Biochemist: The target is a thioesterase domain-containing protein from Enterococcus.

Target sequence: MGTIDILCLPYAGGSAAILTDVLAGELDNKRFTLVPLELPGRGMRFGEECALSTEELFKALESTLSQYTQQDKPYYLLGHSMGGELLPHLYHMITKRGGTPPKGLIICGAEPPEHLTLAETDEASLLDEMKKGGATSEEFFESPELVELFLPIVQADYRLLNSLVSQIPEPVDGELLVINGKEDADALEHHEDWQKYTTAECRFFQVEGGHFFITENTETAAVINQYA

Starting binder sequence: MEPYEKFVEIVEKVLSKDDEGGEDPEDIDSFSEEDLVEIFKEIKSLDEDYGKFLLQILLEFFFTDPDPRRALYRAYRYAKRAVERERRRR

Co-folded model of the target and the binder:
């Protein structure tokens, strides 16, 4: 009788609250309820130490997860980029503790686990990546105060991502919806290999946009509305 | 929710003072780069905890959006929706 919950993990440097807000505008709220799985260090958890391993992450999310994984109500896990890479690991941590497995995983903008490679996490490399984002990024990053606020979050998240490179997950027993932007060549190059990570159905969707397609248009919500 | 209300107030205040730009915060064309500078100045003048929280929210939008006006607009809309949701729950 209720809605289907979609528990959401963000991209590196992002907050789950903002990701869920982005999706909410066009998502069918009579069918779905978005639930942010907020990571420590950002959003309403600003000031907490960031998680640097999947074990620390699960512990930080345990209170929220228990509200949704200890009942018969169906739910999905959704993640974008880093959040997508984390989903198979989160699935197994939930099921190992006797939680109800999710109906499926909605994987956005993430390459298959065996293709994930180490990223450079030194300050200069990360600042260069952040500056490529747009015209005003240089104005932000000329301010030491702004760099001190945001860079540690991004750095911690990339270190968490790097910890996954040697940690290939076992397949899950739930459907996969794999959504990628048409212009995100890296995520698309081997995207069909996601099939290896489920014993159930794996479906592929391409939407307009690049790596951050989820913030650029409403097609991700449309895919969820139609196929989830 | 008090920090989101403060951010909304700052944005609307800055837009109302800018006689040359649009004043409708629901219209992306009302936002300018000069508004951005003024909004950052207002946030920096706030209490340490509120200022840092608001800055990290704003920075996320700029991290994921190359258009500074659109990033600011999206941050405003996000905060506005958060305030409205909290008021409806009461």
């Amino acid at each position: 009788m209720g809605t289907i919950d979609i528990l959401c993990l963000p991209y590196a440097g992002g907050s789950a609250a903002i990701l869920t807000d982005v999706l909410a505008g066009e998502l069918d709220n009579k069918r779905f309820t978005l639930v942010p799985l907020e990571l420590p260090g950002r959003g309403m958890r600003f000031g907490e130490e960031c998680a640097l391993s999947t074990e620390e992450l699960f512990k930080a999310l345990e209170s929220t997860l228990s509200q949704y994984t200890q009942q018969d109500k169906p739910y999905y896990l959704l993640g974008h980029s880093m959040g997508g890479e984390l989903l198979p690991h989160l699935y197994h941590m939930i099921t190992k503790r006797g939680g109800t497995p999710p109906k499926g995983l909605i994987i956005c903008g993430a390459e298959p686990p065996e293709h994930l490679t180490l990223a450079e996490t030194d300050e200069a490399s990360l600042l260069d990546e952040m500056k490529k984002g747009g015209a005003t990024s240089e104005e932000f990053f000329e301010s030491p105060e702004l760099v001190e606020l945001f860079l540690p979050i991004v750095q911690a998240d990339y270190r968490l991502l790097n910890s996954l490179v040697s940690q290939i997950p076992e397949p899950v027993d739930g459907e996969l919806l794999v959504i990628n932007g048409k212009e995100d060549a890296d995520a698309l190059e081997h995207h069909e290999d996601w099939q290896k990570y489920t014993t159930a159905e794996c479906r592929f969707f391409q939407v307009e946009g690049g790596h951050f397609f989820i913030t650029e248009n409403t097609e991700t919500a449309a895919v969820i509305n139609q196929y989830a | 929710m008090e920090p989101y209300e403060k951010f909304v107030e700052i944005v609307e205040k800055v837009l109302s003072k800018d006689d040359e730009g649009g004043e409708d915060p629901e219209d992306i064309d009302s936002f300018s780069e000069e508004d951005l500078v003024e909004i950052f100045k207002e946030i920096k003048s706030l209490d340490e905890d509120y200022g840092k929280f608001l800055l990290q929210i704003l920075l996320e939008f700029f991290f994921t959006d190359p258009d500074p006006r659109r990033a600011l607009y999206r941050a405003y809309r996000y905060a506005k929706r958060a305030v409205e949701r909290e008021r409806r729950r009461r």

Structural biologist: Every structure and binding outcome here is a computational prediction rather than a measurement.

Biochemist: The first trial is I57D in the binder's helix 3, where isoleucine only grazes target I18. How does it alter recognition?

Structural biologist: Predicted recognition improves, so I57D becomes the incumbent. Aspartate brushes target I18 and G43. Elsewhere, binder M1 reaches target M44 and binder Q56 reaches target I153, while binder E60 loses some packing against target S15. With aspartate itself touching so little, the benefit may come from how the helix settles.

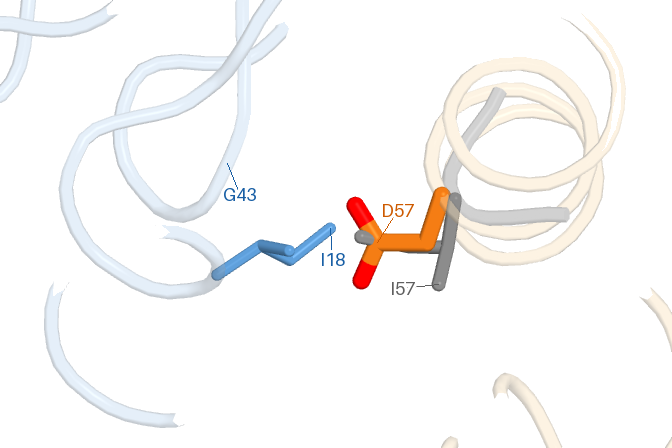
I57D beside target I18 and G43, with the old side chain gray, the new one orange and target residues blue. Only one of the repeated predictions is pictured each time, with dashes for its possible hydrogen bonds; the text counts only contacts that most of the models share.

Biochemist: Binder F61, also in helix 3, rests against target I18. Is F61M likely to gain or lose affinity?

Structural biologist: It is predicted to lose a great deal. Methionine still meets I18, and contacts even appear elsewhere, so the contacts alone don't explain the loss. Perhaps a rigid ring fills this space better than a flexible chain.

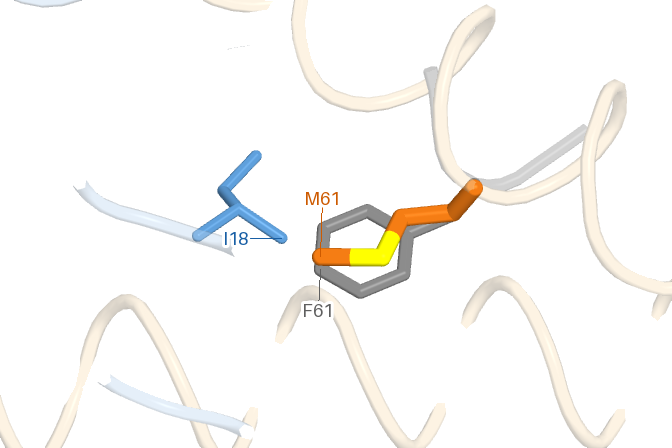
F61M with target I18.

Biochemist: Binder T64, at the end of helix 3, lies against target Y11 and F212. How would you classify T64Q?

Structural biologist: Strongly affinity-reducing, in the prediction. Glutamine keeps both neighbours, hydrogen-bonds to Y11 and reaches target T215, though binder M1 leaves target M44. I suspect a compact side chain fits beside these rings better than a long polar one.

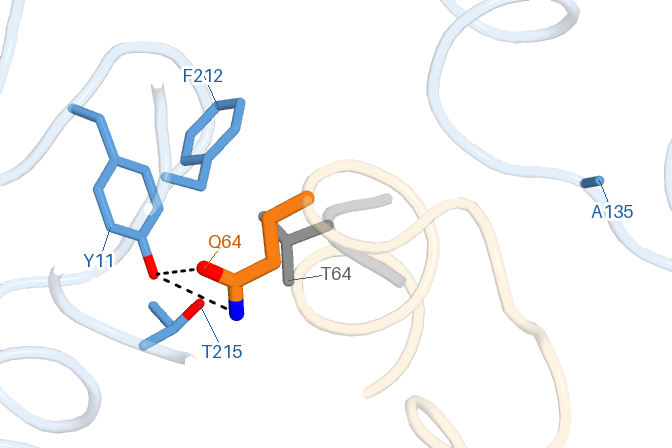
T64Q with target Y11, A135, F212 and T215.

Biochemist: In helix 3, binder E60 hydrogen-bonds to target Y11 and to S15, including its backbone, and touches G14, I18 and F150. Does E60F retain, exceed or fall short of the incumbent's binding?

Structural biologist: It is predicted to fall far short. No reliable bound arrangement emerges, so I can't describe new contacts. Phenylalanine cannot replace the carboxylate's hydrogen bonds, which probably help position the binder.

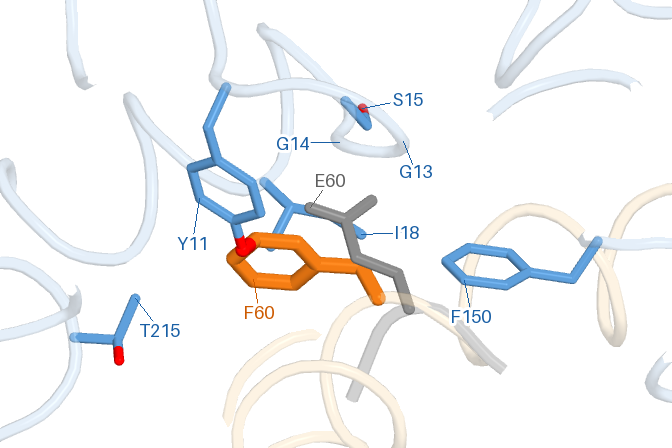
E60F with target Y11, G13, G14, S15, I18, F150 and T215.

Biochemist: Binder Q56, in helix 3, hydrogen-bonds to the backbone of target G41 and contacts R42, F46 and I153. Briefly, Q56M and binding?

Structural biologist: It impairs predicted binding. Methionine keeps the packing and adds target L149, but the G41 bond goes, as does binder M1's contact with target M44. Extra hydrophobic contact apparently doesn't make up for the amide.

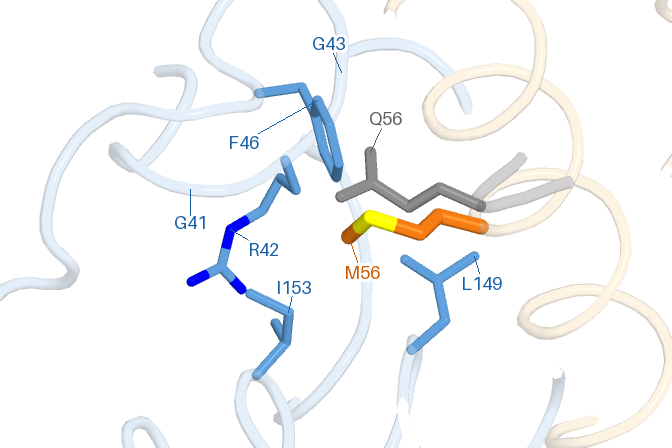
Q56M with target G41, R42, G43, F46, L149 and I153.

Biochemist: How does Q56R, replacing that same G41-bonded glutamine, alter recognition?

Structural biologist: Predicted recognition worsens sharply. Arginine keeps target F46 and I153 but loses G41 and R42, while binder M1 and F53 lose target M44 and G43, respectively. Its length, and a positive charge near R42, may both fit poorly.

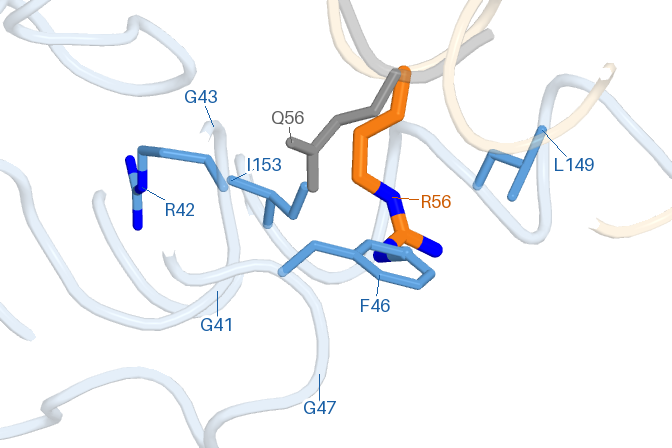
Q56R with target G41, R42, G43, F46, G47, L149 and I153.

Biochemist: And is Q56Y, at the same site, likely to gain or lose affinity?

Structural biologist: It is expected to lose heavily. Tyrosine adds target L149 and F150 and hydrogen-bonds to the backbone of G13 instead of G41. All three replacements give up the G41 bond, suggesting that glutamine's particular reach and geometry matter.

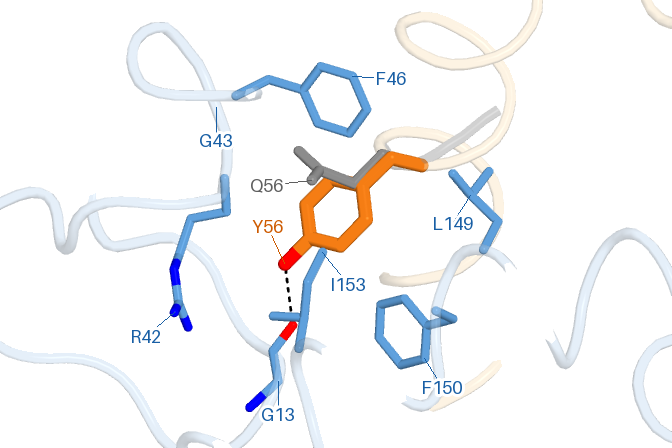
Q56Y with target G13, R42, G43, F46, L149, F150 and I153.

Biochemist: Binder F63, late in helix 3, contacts target G13, M130 and F150, and its backbone hydrogen-bonds to T136. How would you classify F63P?

Structural biologist: As severely affinity-reducing in the model, which yields no trustworthy placement of the binder. Proline removes the aromatic ring, lacks a backbone NH and can distort a helix. Any of these could be responsible.

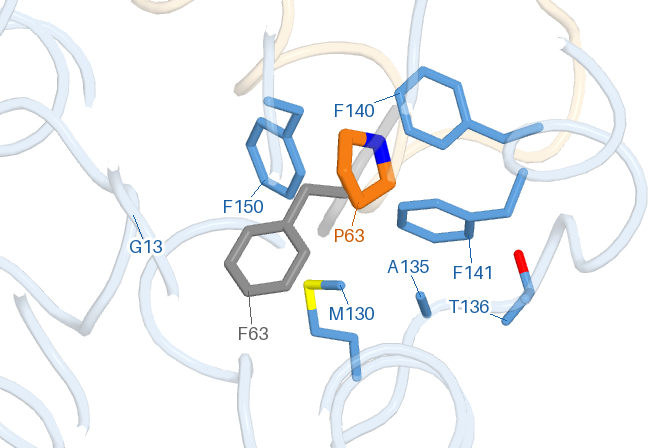
F63P with target G13, M130, A135, T136, F140, F141 and F150.

Biochemist: Binder L59, in the middle of helix 3, sits against target F140, L146 and F150. How does L59A compare with the incumbent?

Structural biologist: It exceeds the incumbent's predicted binding and takes its place, carrying I57D along. Alanine keeps the same hydrophobic neighbours, and binder F62 gains contact with target E139. Leucine may be too bulky here, with a methyl group letting the helix sit more comfortably.

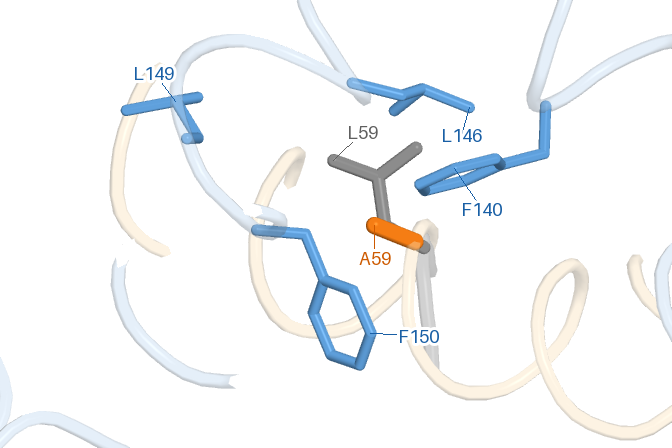
L59A with target F140, L146, L149 and F150.

Biochemist: Binder V37, in helix 2, has no consistent contact with the target. Briefly, V37L and binding?

Structural biologist: No appreciable effect is predicted, so valine stays. Leucine doesn't engage the target either, which probably explains why.

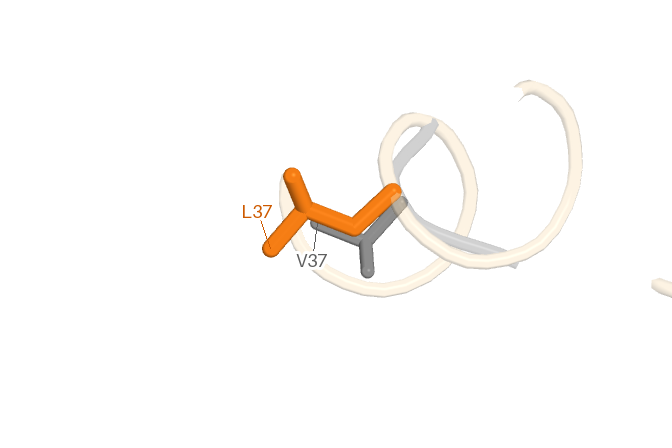
V37L, with no target residue near enough to draw.

Biochemist: Binder A82, in helix 4, also makes no lasting target contact. How does A82Q alter recognition?

Structural biologist: Predicted recognition is essentially unchanged, and the incumbent stands. Glutamine skims target D21, and binder F53 picks up target M44. Such glancing contact at the edge seems to add little.

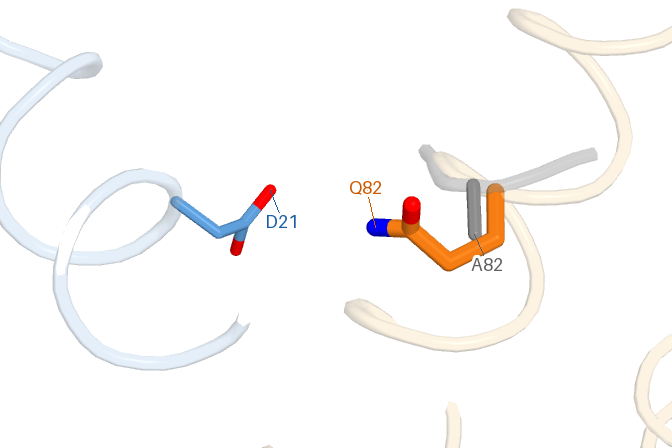
A82Q with target D21.

Biochemist: Binder L36, in helix 2, touches target E139. Is L36F likely to gain or lose affinity?

Structural biologist: Likely neither: predicted affinity holds, and leucine stays. The ring adds target L146 and binder F40 meets target E145, but binder E33 comes near the like-charged target E139. Added packing and repulsion may cancel.

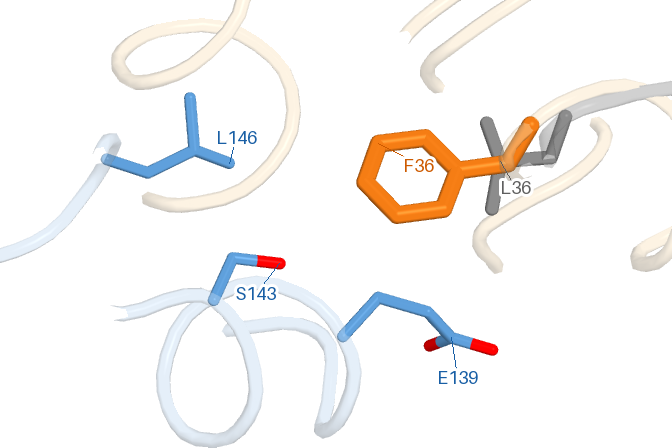
L36F with target E139, S143 and L146.

Biochemist: Binder K52, early in helix 3, leans on target F46 and L149. How would you classify K52P?

Structural biologist: Neutral in the prediction, so it isn't adopted. Proline keeps both contacts, suggesting that lysine contributes through its hydrocarbon portion more than its charge. Helices also tend to tolerate proline near their start.

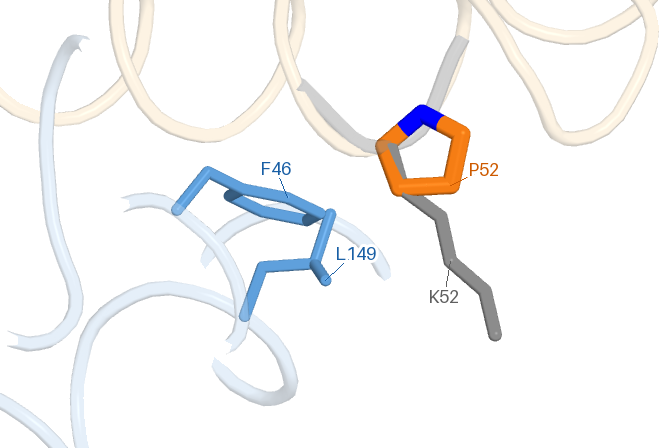
K52P with target F46 and L149.

Biochemist: Binder S45, in helix 2, has no regular partner on the target. Does S45A retain, exceed or fall short of the incumbent's binding?

Structural biologist: It retains about the same predicted binding, and serine stays. Alanine finds no partner either, so the hydroxyl seems unimportant to the interface.

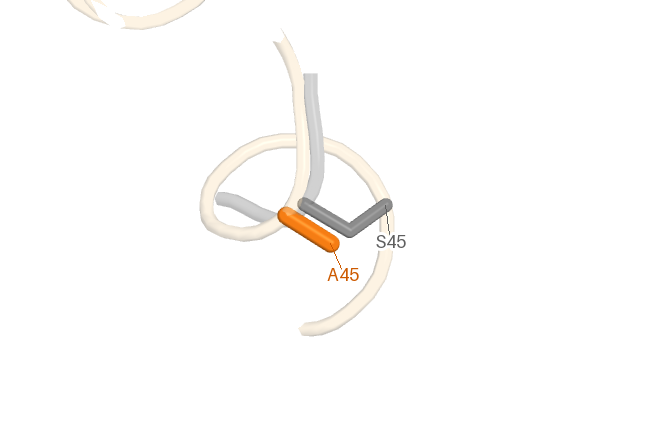
S45A, with no target residue close enough to show.

Biochemist: In the incumbent, binder E60 hydrogen-bonds to target Y11 and the S15 backbone, and also touches G14, I18 and F150. Briefly, E60Y and binding?

Structural biologist: It greatly impairs predicted binding. Tyrosine keeps a hydrogen bond to Y11 and contact with G14 and I18, but loses S15 and F150. Together with E60F, this suggests that a bulky ring cannot replace a carboxylate bridging Y11 and S15, even when it carries a hydroxyl.

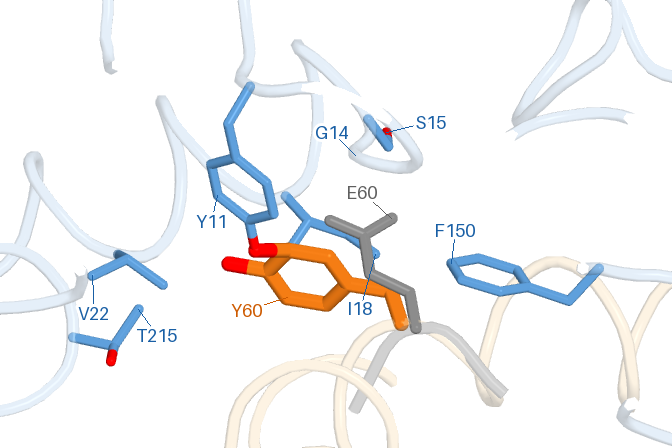
E60Y with target Y11, G14, S15, I18, V22, F150 and T215.

Biochemist: Binder Y78, in helix 4, lies against target I18 and D21. How does Y78F alter recognition?

Structural biologist: Predicted recognition stays about level, and tyrosine remains. Phenylalanine keeps both contacts and adds target A17, so the hydroxyl appears dispensable.

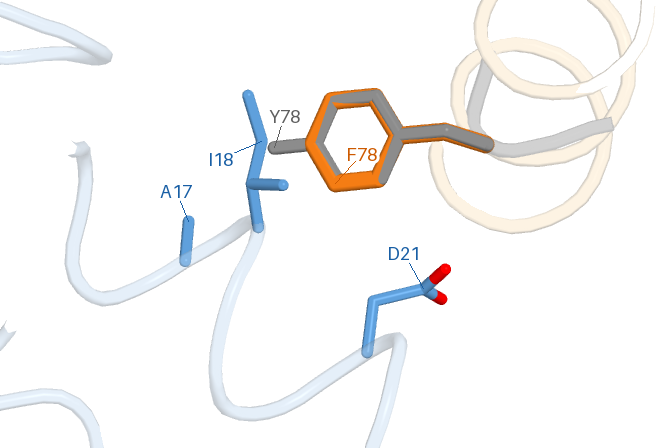
Y78F with target A17, I18 and D21.

Biochemist: Binder D67, in the loop before helix 4, makes no persistent target contact. Is D67S likely to gain or lose affinity?

Structural biologist: Neither is expected, so the incumbent stays. Serine only brushes target S137, and binder E33 approaches the like-charged target E139. The position seems too peripheral to matter much.

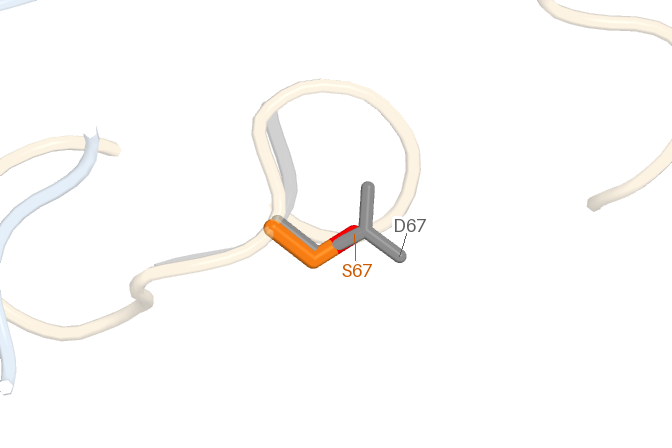
D67S, with no target residue within drawing range.

Biochemist: Which design is best overall?

Structural biologist: The one carrying I57D and L59A. It is predicted to bind far better than the start, with a confidently modelled interface.

Final binder sequence: MEPYEKFVEIVEKVLSKDDEGGEDPEDIDSFSEEDLVEIFKEIKSLDEDYGKFLLQDLAEFFFTDPDPRRALYRAYRYAKRAVERERRRR

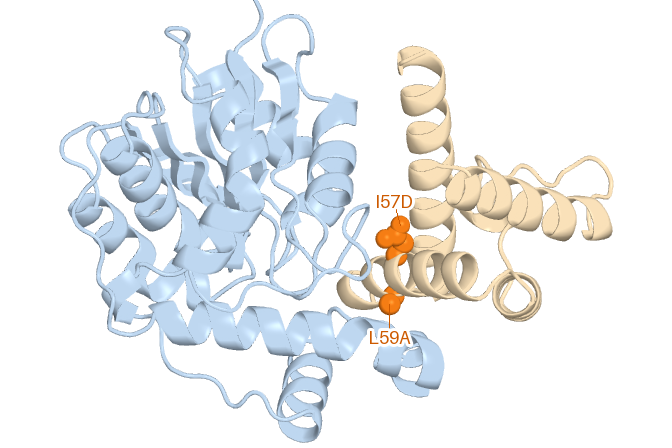
The whole final complex, with the target pale blue, the binder pale orange and side chains that differ from the start as orange spheres.

Biochemist: What does this target want from a binder?

Structural biologist: The predictions favor an interface carried by helix 3, with precise polar anchors. These are binder Q56, bonded to the target's G41 backbone, and binder E60, bonded to target Y11 and the S15 backbone. Around them, they favor phenylalanine at binder position 61 against target I18, phenylalanine at 63 against target M130 and F150, and compact threonine at 64 beside target Y11 and F212. Alanine is preferred to leucine at binder position 59, facing target F140, L146 and F150, and aspartate to isoleucine at 57.

The final model also has salt bridges from binder R81 and R85 to target D21, and from binder K44 to target E145. Backbone hydrogen bonds join binder F62 and D65 to the target loop spanning A135 to S137, though no trial substitutes any of these five binder residues. Binder positions 36, 37, 45, 52, 67, 78 and 82 tolerate the changes tried, without predicted gain.

The predictions argue against aromatic rings at binder position 60, methionine at 61, proline at 63, glutamine at 64, and methionine, arginine or tyrosine at 56. Above all, they discourage trading a well-placed hydrogen bond for extra bulk, since touching more of this target does not by itself improve predicted binding.